User: An exposed phenylalanine sits on a sheet of my target, a Methylobacterium protein of unassigned function. I have a 69-residue minibinder against that face.

Target: MRLMILAVVALSASQAAADPCDIAAARIAAQVGGSVRTRIGPAIKMQHPEAANFSLDCKGAIISRVSGSKDDPGSVAGFAQLIARTSSLALGTTEDQAAGVMLSCVRAASRAAGTLKEAKASGLKVECFVKGDYVALEVTRP

Starting binder: MSEKEKVKKEILKILKENPNEKIDILYFEVKGKPYLARLLYSGKTPPHAIVRDEDGKSFVLDIDYKLKL

Co-folded model of the target and the binder:
């Protein structure tokens, strides 16, 4: 009797500790030279030198969105490379495909500062926002 | 009141309740519906938020909130 109760508790604790999305996010953070900070609902907040904000969204067991922003007036090349590399690792595209869609979005957003823009290509959707020295990117599969 | 206005009001409430904290990601409910908001900070520009609803649709809010940090 008492032994069966202990077995049930152990199994429940083991499964709760092995969230596949959290594991994938930690792996990807390490691969791109960042780290995981915390989880906020479906979002896993991360840290990386090339981004002011960097996060991944979970949809169940998988990563469904790559998000980041840069808020300094310097070059955004390192930031763009980070988001493109992360999108490749998380969403299964190539870096060049992600970079191309991201560039298309950012060009449109630069012409319409303060408006959320969208670009779709290569099985990706990129949403982006540009205003002043701020740029934000969100990459998903449609 | 529109959905965007209700979401903005909730974000402002949370920021006012946490005046000494720079919050960049919020996850909250409005009328039982979950929203994920990413607050976009700039030194010279008032904050904006990119908000995602439960259907994965995004919109931008002008939060116009000044941090005390």
């Amino acid at each position: 009797m008492r032994l069966m109760i202990l077995a049930v508790v152990a199994l429940s604790a083991s499964q709760a500790a092995a969230d596949p999305c959290d594991i994938a996010a930690a792996r990807i953070a390490a691969q791109v030279g960042g780290s995981v900070r915390t989880r906020i609902g479906p979002a896993i907040k991360m840290q990386h030198p090339e981004a002011a904000n960097f996060s991944l969204d979970c949809k169940g067991a998988i990563i469904s969105r790559v998000s980041g922003s840069k808020d300094d007036p310097g070059s955004v090349a390192g930031f763009a490379q980070l988001i493109a590399r992360t999108s490749s690792l998380a969403l299964g595209t190539t870096e060049d495909q992600a970079a191309g869609v991201m560039l298309s979005c950012v060009r449109a957003a630069s012409r319409a500062a303060g408006t959320l823009k969208e670009a779709k290509a290569s099985g990706l959707k990129v949403e982006c926002f540009v205003k002043g020295d701020y740029v934000a990117l969100e990459v998903t599969r449609p | 009141m529109s959905e965007k206005e209700k979401v903005k009001k909730e974000i402002l409430k949370i920021l006012k309740e946490n005046p000494n904290e720079k919050i960049d990601i919020l996850y909250f409910e409005v009328k039982g519906k979950p929203y994920l908001a990413r607050l976009l900070y700039s030194g010279k520009t008032p904050p904006h938020a990119i908000v995602r609803d439960e259907d994965g649709k995004s919109f931008v809010l002008d939060i116009d909130y000044k941090l005390k940090l």

Model: That is the target's Phe129, flanked by Leu116 and Tyr134. All structures and binding effects here are computed, not measured. Each step changes the parent, the best binder so far.

User: Is the effect of Arg38 to Asp, His48 to Gln and Arg52 to Val positive, negative or null?

Model: Strongly negative, by prediction, with no reliable pose. In the parent, strand 2's Arg38 pairs with target Asp57 and Glu138. On strand 3, Arg52 also pairs with Asp57, while His48 rests on target Phe129 and Lys131. Replacing both arginines, one with an acid, plausibly leaves those target acids unpartnered.

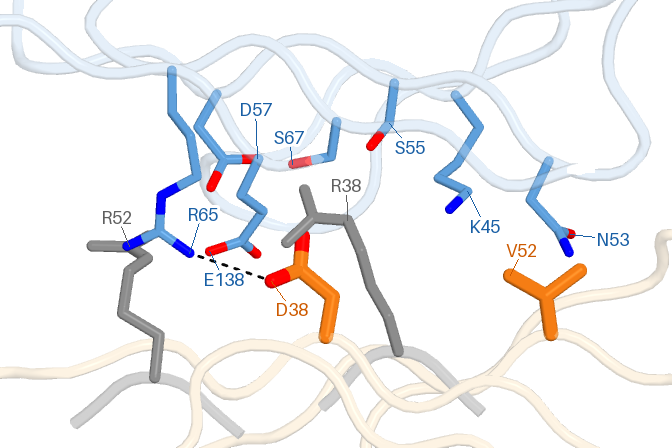
Arg38 to Asp and Arg52 to Val near target Asp57, Arg65 and Glu138, with old side chains gray, new ones orange and target residues blue. In every panel, a dashed line is a polar contact in that particular model; only those that persist from model to model count as bonds in the text.

User: Do Glu29 to Lys, Thr45 to Gln and His48 to Thr tend to improve or spoil binding?

Model: They improve predicted binding, making a new parent. Position 29, on strand 1, has no lasting contact either way. Loop residue 45 and Thr48 both leave target Lys131, which now pairs with binder Asp62. Thr48 keeps Phe129 and hydrogen-bonds to target Tyr134, and binder Ile50 gains Phe129. No single change can claim the credit.

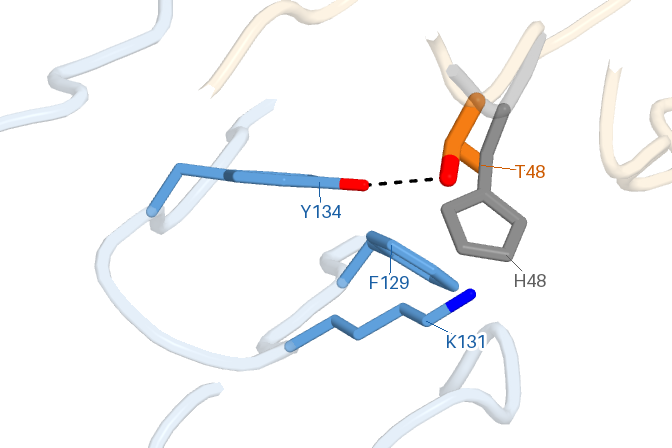
His48 to Thr beside target Phe129, Lys131 and Tyr134.

User: Tell me what Asp24 to Ala and Ile50 to Val do to affinity.

Model: They lower predicted affinity sharply. Loop residue 24 loses its salt bridge to target Lys45, and the shorter Val50, on strand 3, no longer reaches Phe129. Either loss could matter.

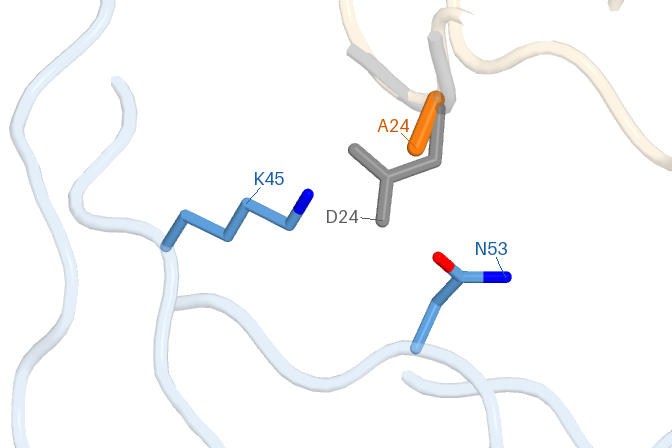
Asp24 to Ala near target Lys45 and Asn53.

User: Should I worry about Tyr27 to Trp with Arg52 to Tyr?

Model: Yes, predicted binding is much worse, and the pose is uncertain. Tyr27, on strand 1, lies against target Ile40, Gly41 and Pro42, where tryptophan may be too bulky. Tyr52 cannot replace arginine's salt bridges to target Asp57 and Glu138.

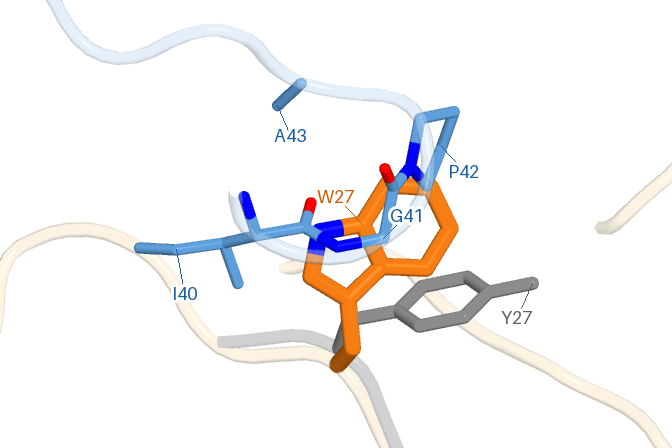
Tyr27 to Trp, overlaid on the parent's pose, by target Ile40, Gly41 and Pro42.

User: Say we make Ile50 to Lys and Arg52 to Tyr. Gain, loss or no real change?

Model: A large predicted loss, without a dependable pose. Arg52's salt bridges are again forfeited, and a charge replaces the hydrophobic side chain touching target Phe129, probably a poor match.

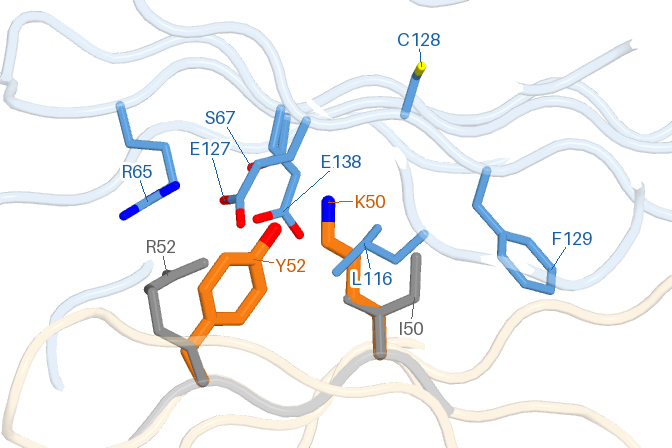
Ile50 to Lys and Arg52 to Tyr, overlaid on the parent's pose, near target Arg65, Phe129 and Glu138.

User: Is the binder improved by Leu39 to Thr, Arg52 to Glu and Ser58 to Tyr?

Model: It appears not; modelled binding worsens. Position 39, on strand 2, only grazes target Asn53 either way. Glu52 pairs with target Arg65 but faces the like-charged Asp57. On strand 4, Tyr58 turns faint contacts into packing against target Arg65, Leu116 and Glu127, so added contact alone is evidently insufficient.

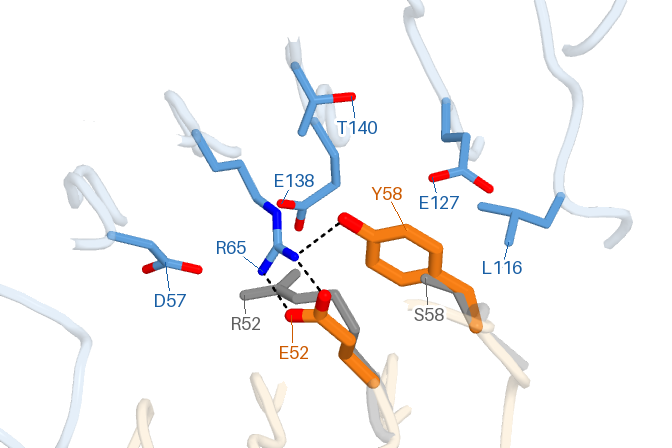
Arg52 to Glu and Ser58 to Tyr among target Asp57, Arg65, Leu116 and Glu127.

User: Are Leu26 to Phe, Arg38 to Leu and Phe59 to Thr positive, negative or null together?

Model: Very negative in the model, which finds no convincing pose. Strand residues 26 and 59 hardly touch the target, though changing them might disturb the fold. Leu38 cannot supply arginine's salt bridges or its hydrogen bond to target Ser55.

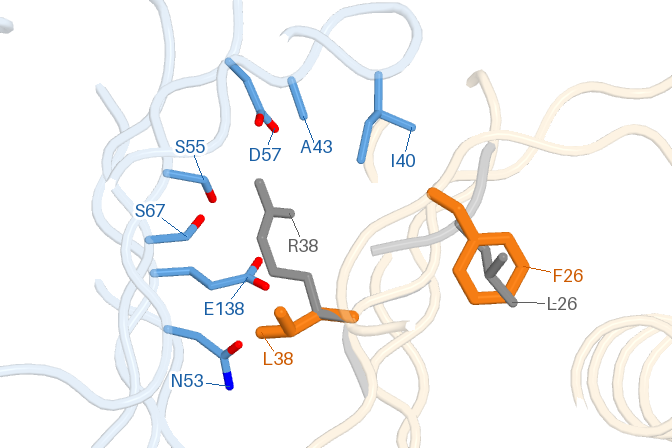
Arg38 to Leu and Leu26 to Phe, overlaid on the parent's pose, near target Ile40, Ser55 and Asp57.

User: Would Arg38 to Thr, Leu40 to His and Ser42 to Lys improve or spoil binding?

Model: They spoil predicted binding badly. Binder residues 40 (strand 2) and 42 (loop) start against target Tyr134. His40 adds hydrogen bonds to target Asn53, Ser69 and Tyr134, and Lys42 pairs with target Asp133. But Thr38 loses arginine's polar network and Ile50 leaves Phe129, which apparently outweighs those gains.

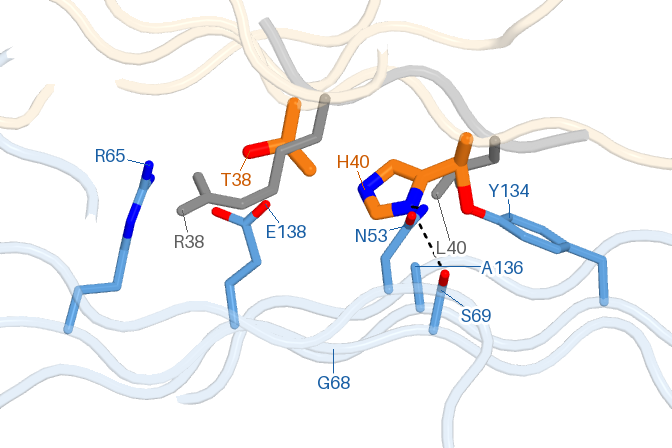
Leu40 to His and Arg38 to Thr near target Asn53, Ser69, Tyr134 and Glu138.

User: What do Tyr27 to Val, Ile50 to Pro and Val60 to Ser do to affinity?

Model: Predicted affinity falls steeply, and no pose is trustworthy. Val27 lacks the ring, proline can disrupt strand 3, and Ser60 puts a polar group where strand 4 covers target Leu116 and Phe129.

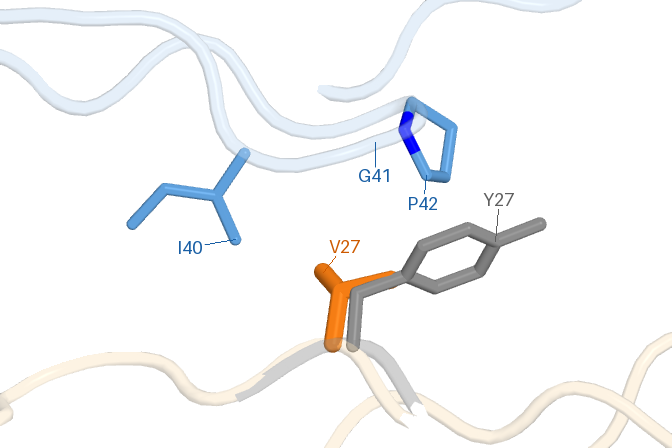
Tyr27 to Val, overlaid on the parent's pose, beside target Ile40, Gly41 and Pro42.

User: Might Tyr27 to Phe, Arg38 to Trp and Ser42 to Thr wreck binding?

Model: Yes, it is predicted to be far worse, with no settled pose. Phe27 and Thr42 are conservative, so I suspect Trp38, a bulky neutral ring facing the target's serines and acids.

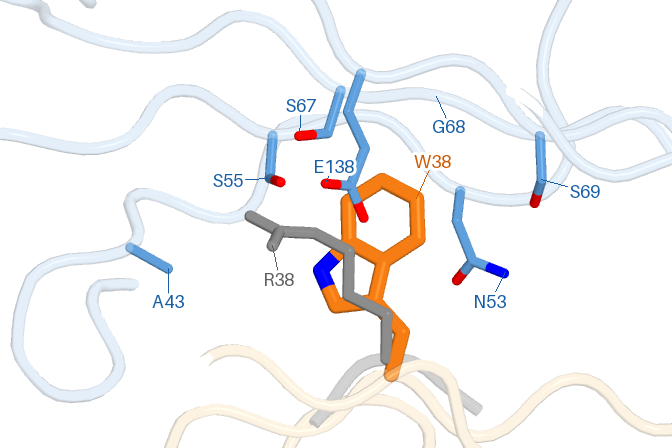
Arg38 to Trp near target Ser55, Ser67 and Glu138.

User: Gain, loss or no real change from Tyr27 to Val and Tyr41 to Phe?

Model: A large computed loss. Val27 keeps target Ile40 but loses Gly41 and Pro42, suggesting that this loop suits a broad ring. The binder's loop residue 41 only brushes the target either way, while Thr48's hydrogen bond to Tyr134 disappears.

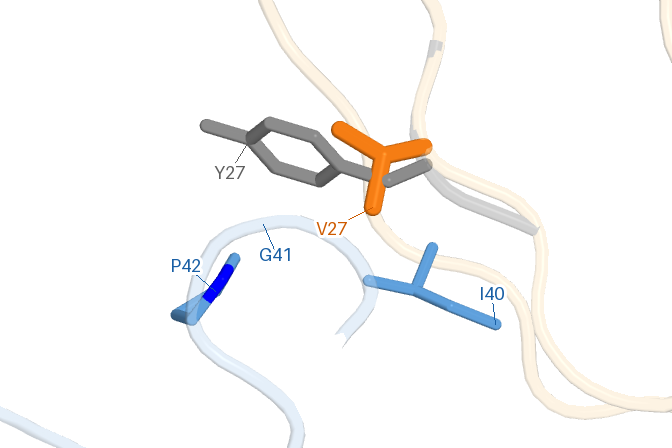
Tyr27 to Val against target Ile40, Gly41 and Pro42.

User: Is the binder improved by Tyr41 to Lys, Ser42 to Thr and Asp62 to Gln?

Model: No, predicted binding worsens greatly. Lys41 stays peripheral, and Thr42 still meets target Tyr134. Neutral Gln62, on strand 4, drops the salt bridge to target Lys131, and Thr48 loses its hydrogen bond; both may contribute.

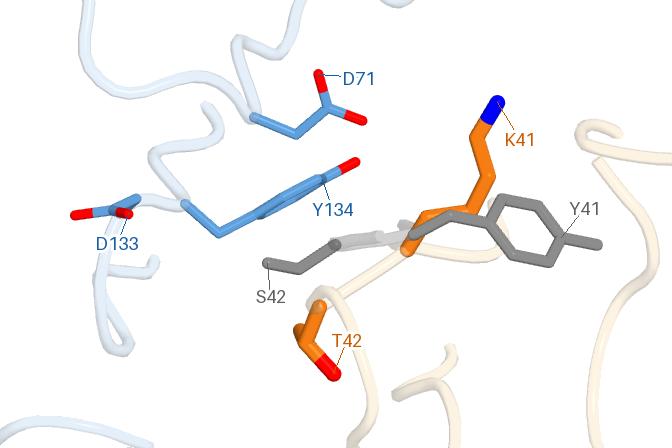
Ser42 to Thr and Tyr41 to Lys near target Asp71, Asp133 and Tyr134.

User: Is the effect of Lys31 to Asp, Ile50 to Leu and Asp62 to Glu positive, negative or null?

Model: About null, by prediction, so the parent stays. Loop residue 31 makes no stable contact, Leu50 still covers target Phe129, and Glu62 still pairs with Lys131. The interface chemistry is preserved.

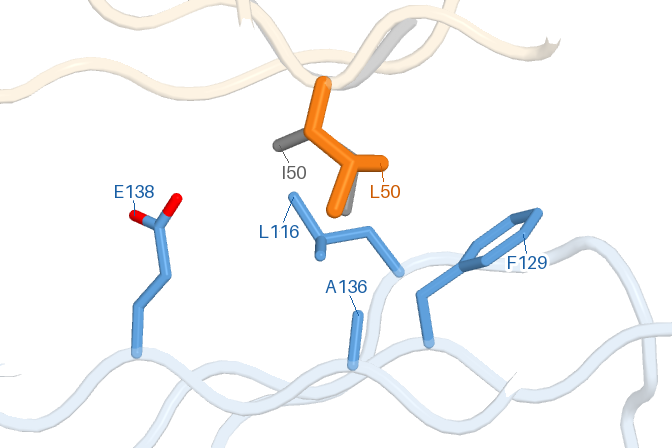
Ile50 to Leu near target Leu116 and Phe129.

User: Do Tyr27 to Glu and Ser58 to Leu tend to improve or spoil binding?

Model: They spoil it in the model. Glu27 scarcely reaches the target loop that tyrosine covers. Leu58 gains packing on target Leu116, Glu127 and Glu138, but binder Arg52 loses Arg65 and Glu138, perhaps crowded aside.

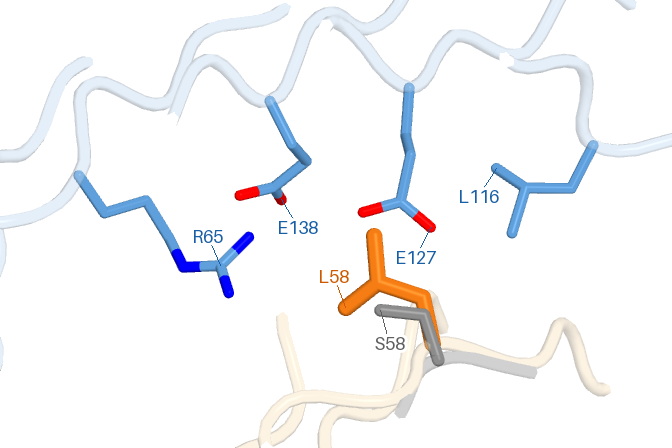
Ser58 to Leu among target Arg65, Leu116, Glu127 and Glu138.

User: Tell me what Arg38 to Lys and Gly43 to Pro do to affinity.

Model: They raise predicted affinity, and this becomes the parent. Lys38 keeps target Asp57 and Ser55, gives up Glu138 and adds a hydrogen bond to Ser67. Pro43, like the glycine, makes no lasting contact but may stiffen its loop; their shares are unresolved. Binder Ile25 gains target Ala43. The Thr48–Tyr134 and Arg52–Glu138 links vanish, so neither seems essential.

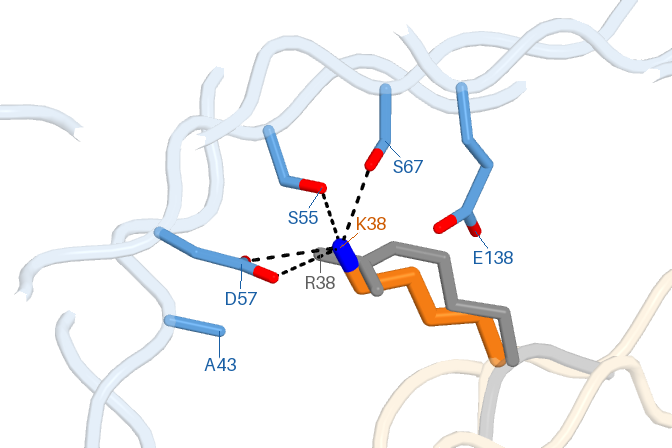
Arg38 to Lys near target Ser55, Asp57, Ser67 and Glu138.

User: Should Asp24 to Thr, Thr48 to Met and Arg52 to Glu worry me?

Model: No, predicted binding stays about level, and the parent is retained. Thr24 trades the salt bridge with target Lys45 for a hydrogen bond. Met48 extends from Phe129 to target Lys131 and Tyr134. Glu52 turns repulsion with target Arg65 into attraction, though it sits near Asp57. Gains and losses may cancel.

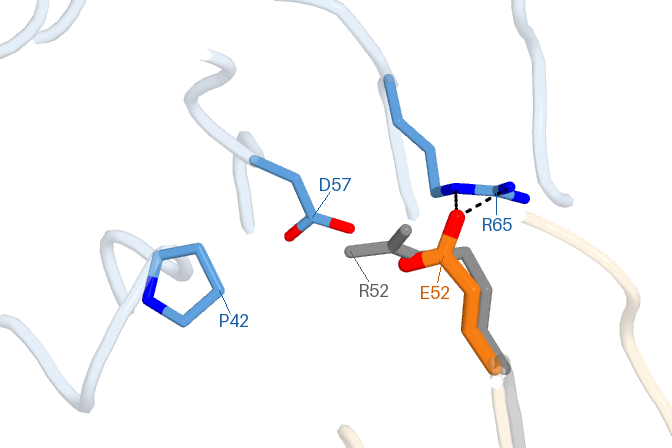
Arg52 to Glu near target Asp57 and Arg65.

User: Say we make Tyr27 to Phe, Thr48 to Met and Val60 to Trp. Gain, loss or no real change?

Model: A predicted loss. Phe27 still covers the target loop, Met48 touches Phe129, and Trp60 keeps Leu116 and Phe129. Those contacts explain little, though binder Asp62 loses its salt bridge to Lys131, possibly because of tryptophan's bulk.

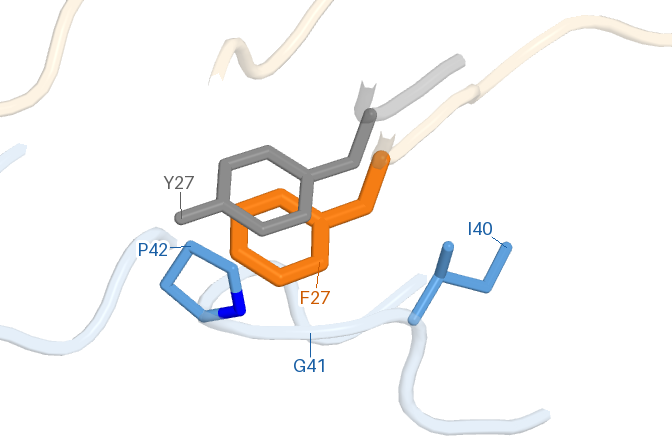
Tyr27 to Phe against target Ile40, Gly41 and Pro42.

User: Which design is best overall, and what does this target want?

Model: The one carrying Glu29 to Lys, Arg38 to Lys, Gly43 to Pro, Thr45 to Gln and His48 to Thr. It is predicted to bind far better than the start, with a confidently modelled interface.

Final binder: MSEKEKVKKEILKILKENPNEKIDILYFKVKGKPYLAKLLYSPKQPPTAIVRDEDGKSFVLDIDYKLKL

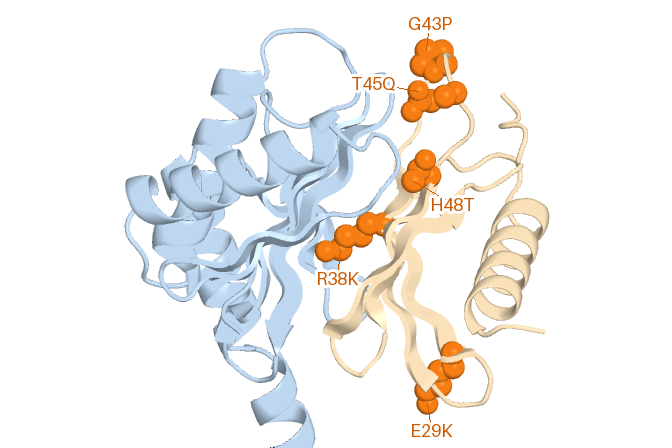
The final complex, target pale blue and binder pale orange, with side chains that differ from the start as orange spheres.

Model: The predictions favor a positive side chain at binder position 38, facing target Asp57 and the serines, and tyrosine at 27 against the Ile40–Pro42 loop. Around target Phe129, Leu116 and Tyr134, they favor moderately sized binder residues: Leu40, Thr48, Val60, and isoleucine or leucine at 50. Position 62 suits an acid for target Lys131, and 24 a polar partner for target Lys45. Position 52 can take arginine or, in some company, glutamate.

They disfavor neutral or acidic residues at 38, losing the ring at 27, valine, lysine or proline at 50, and extra bulk at 58 or 60. Because the changes come in groups, each preference remains an inference.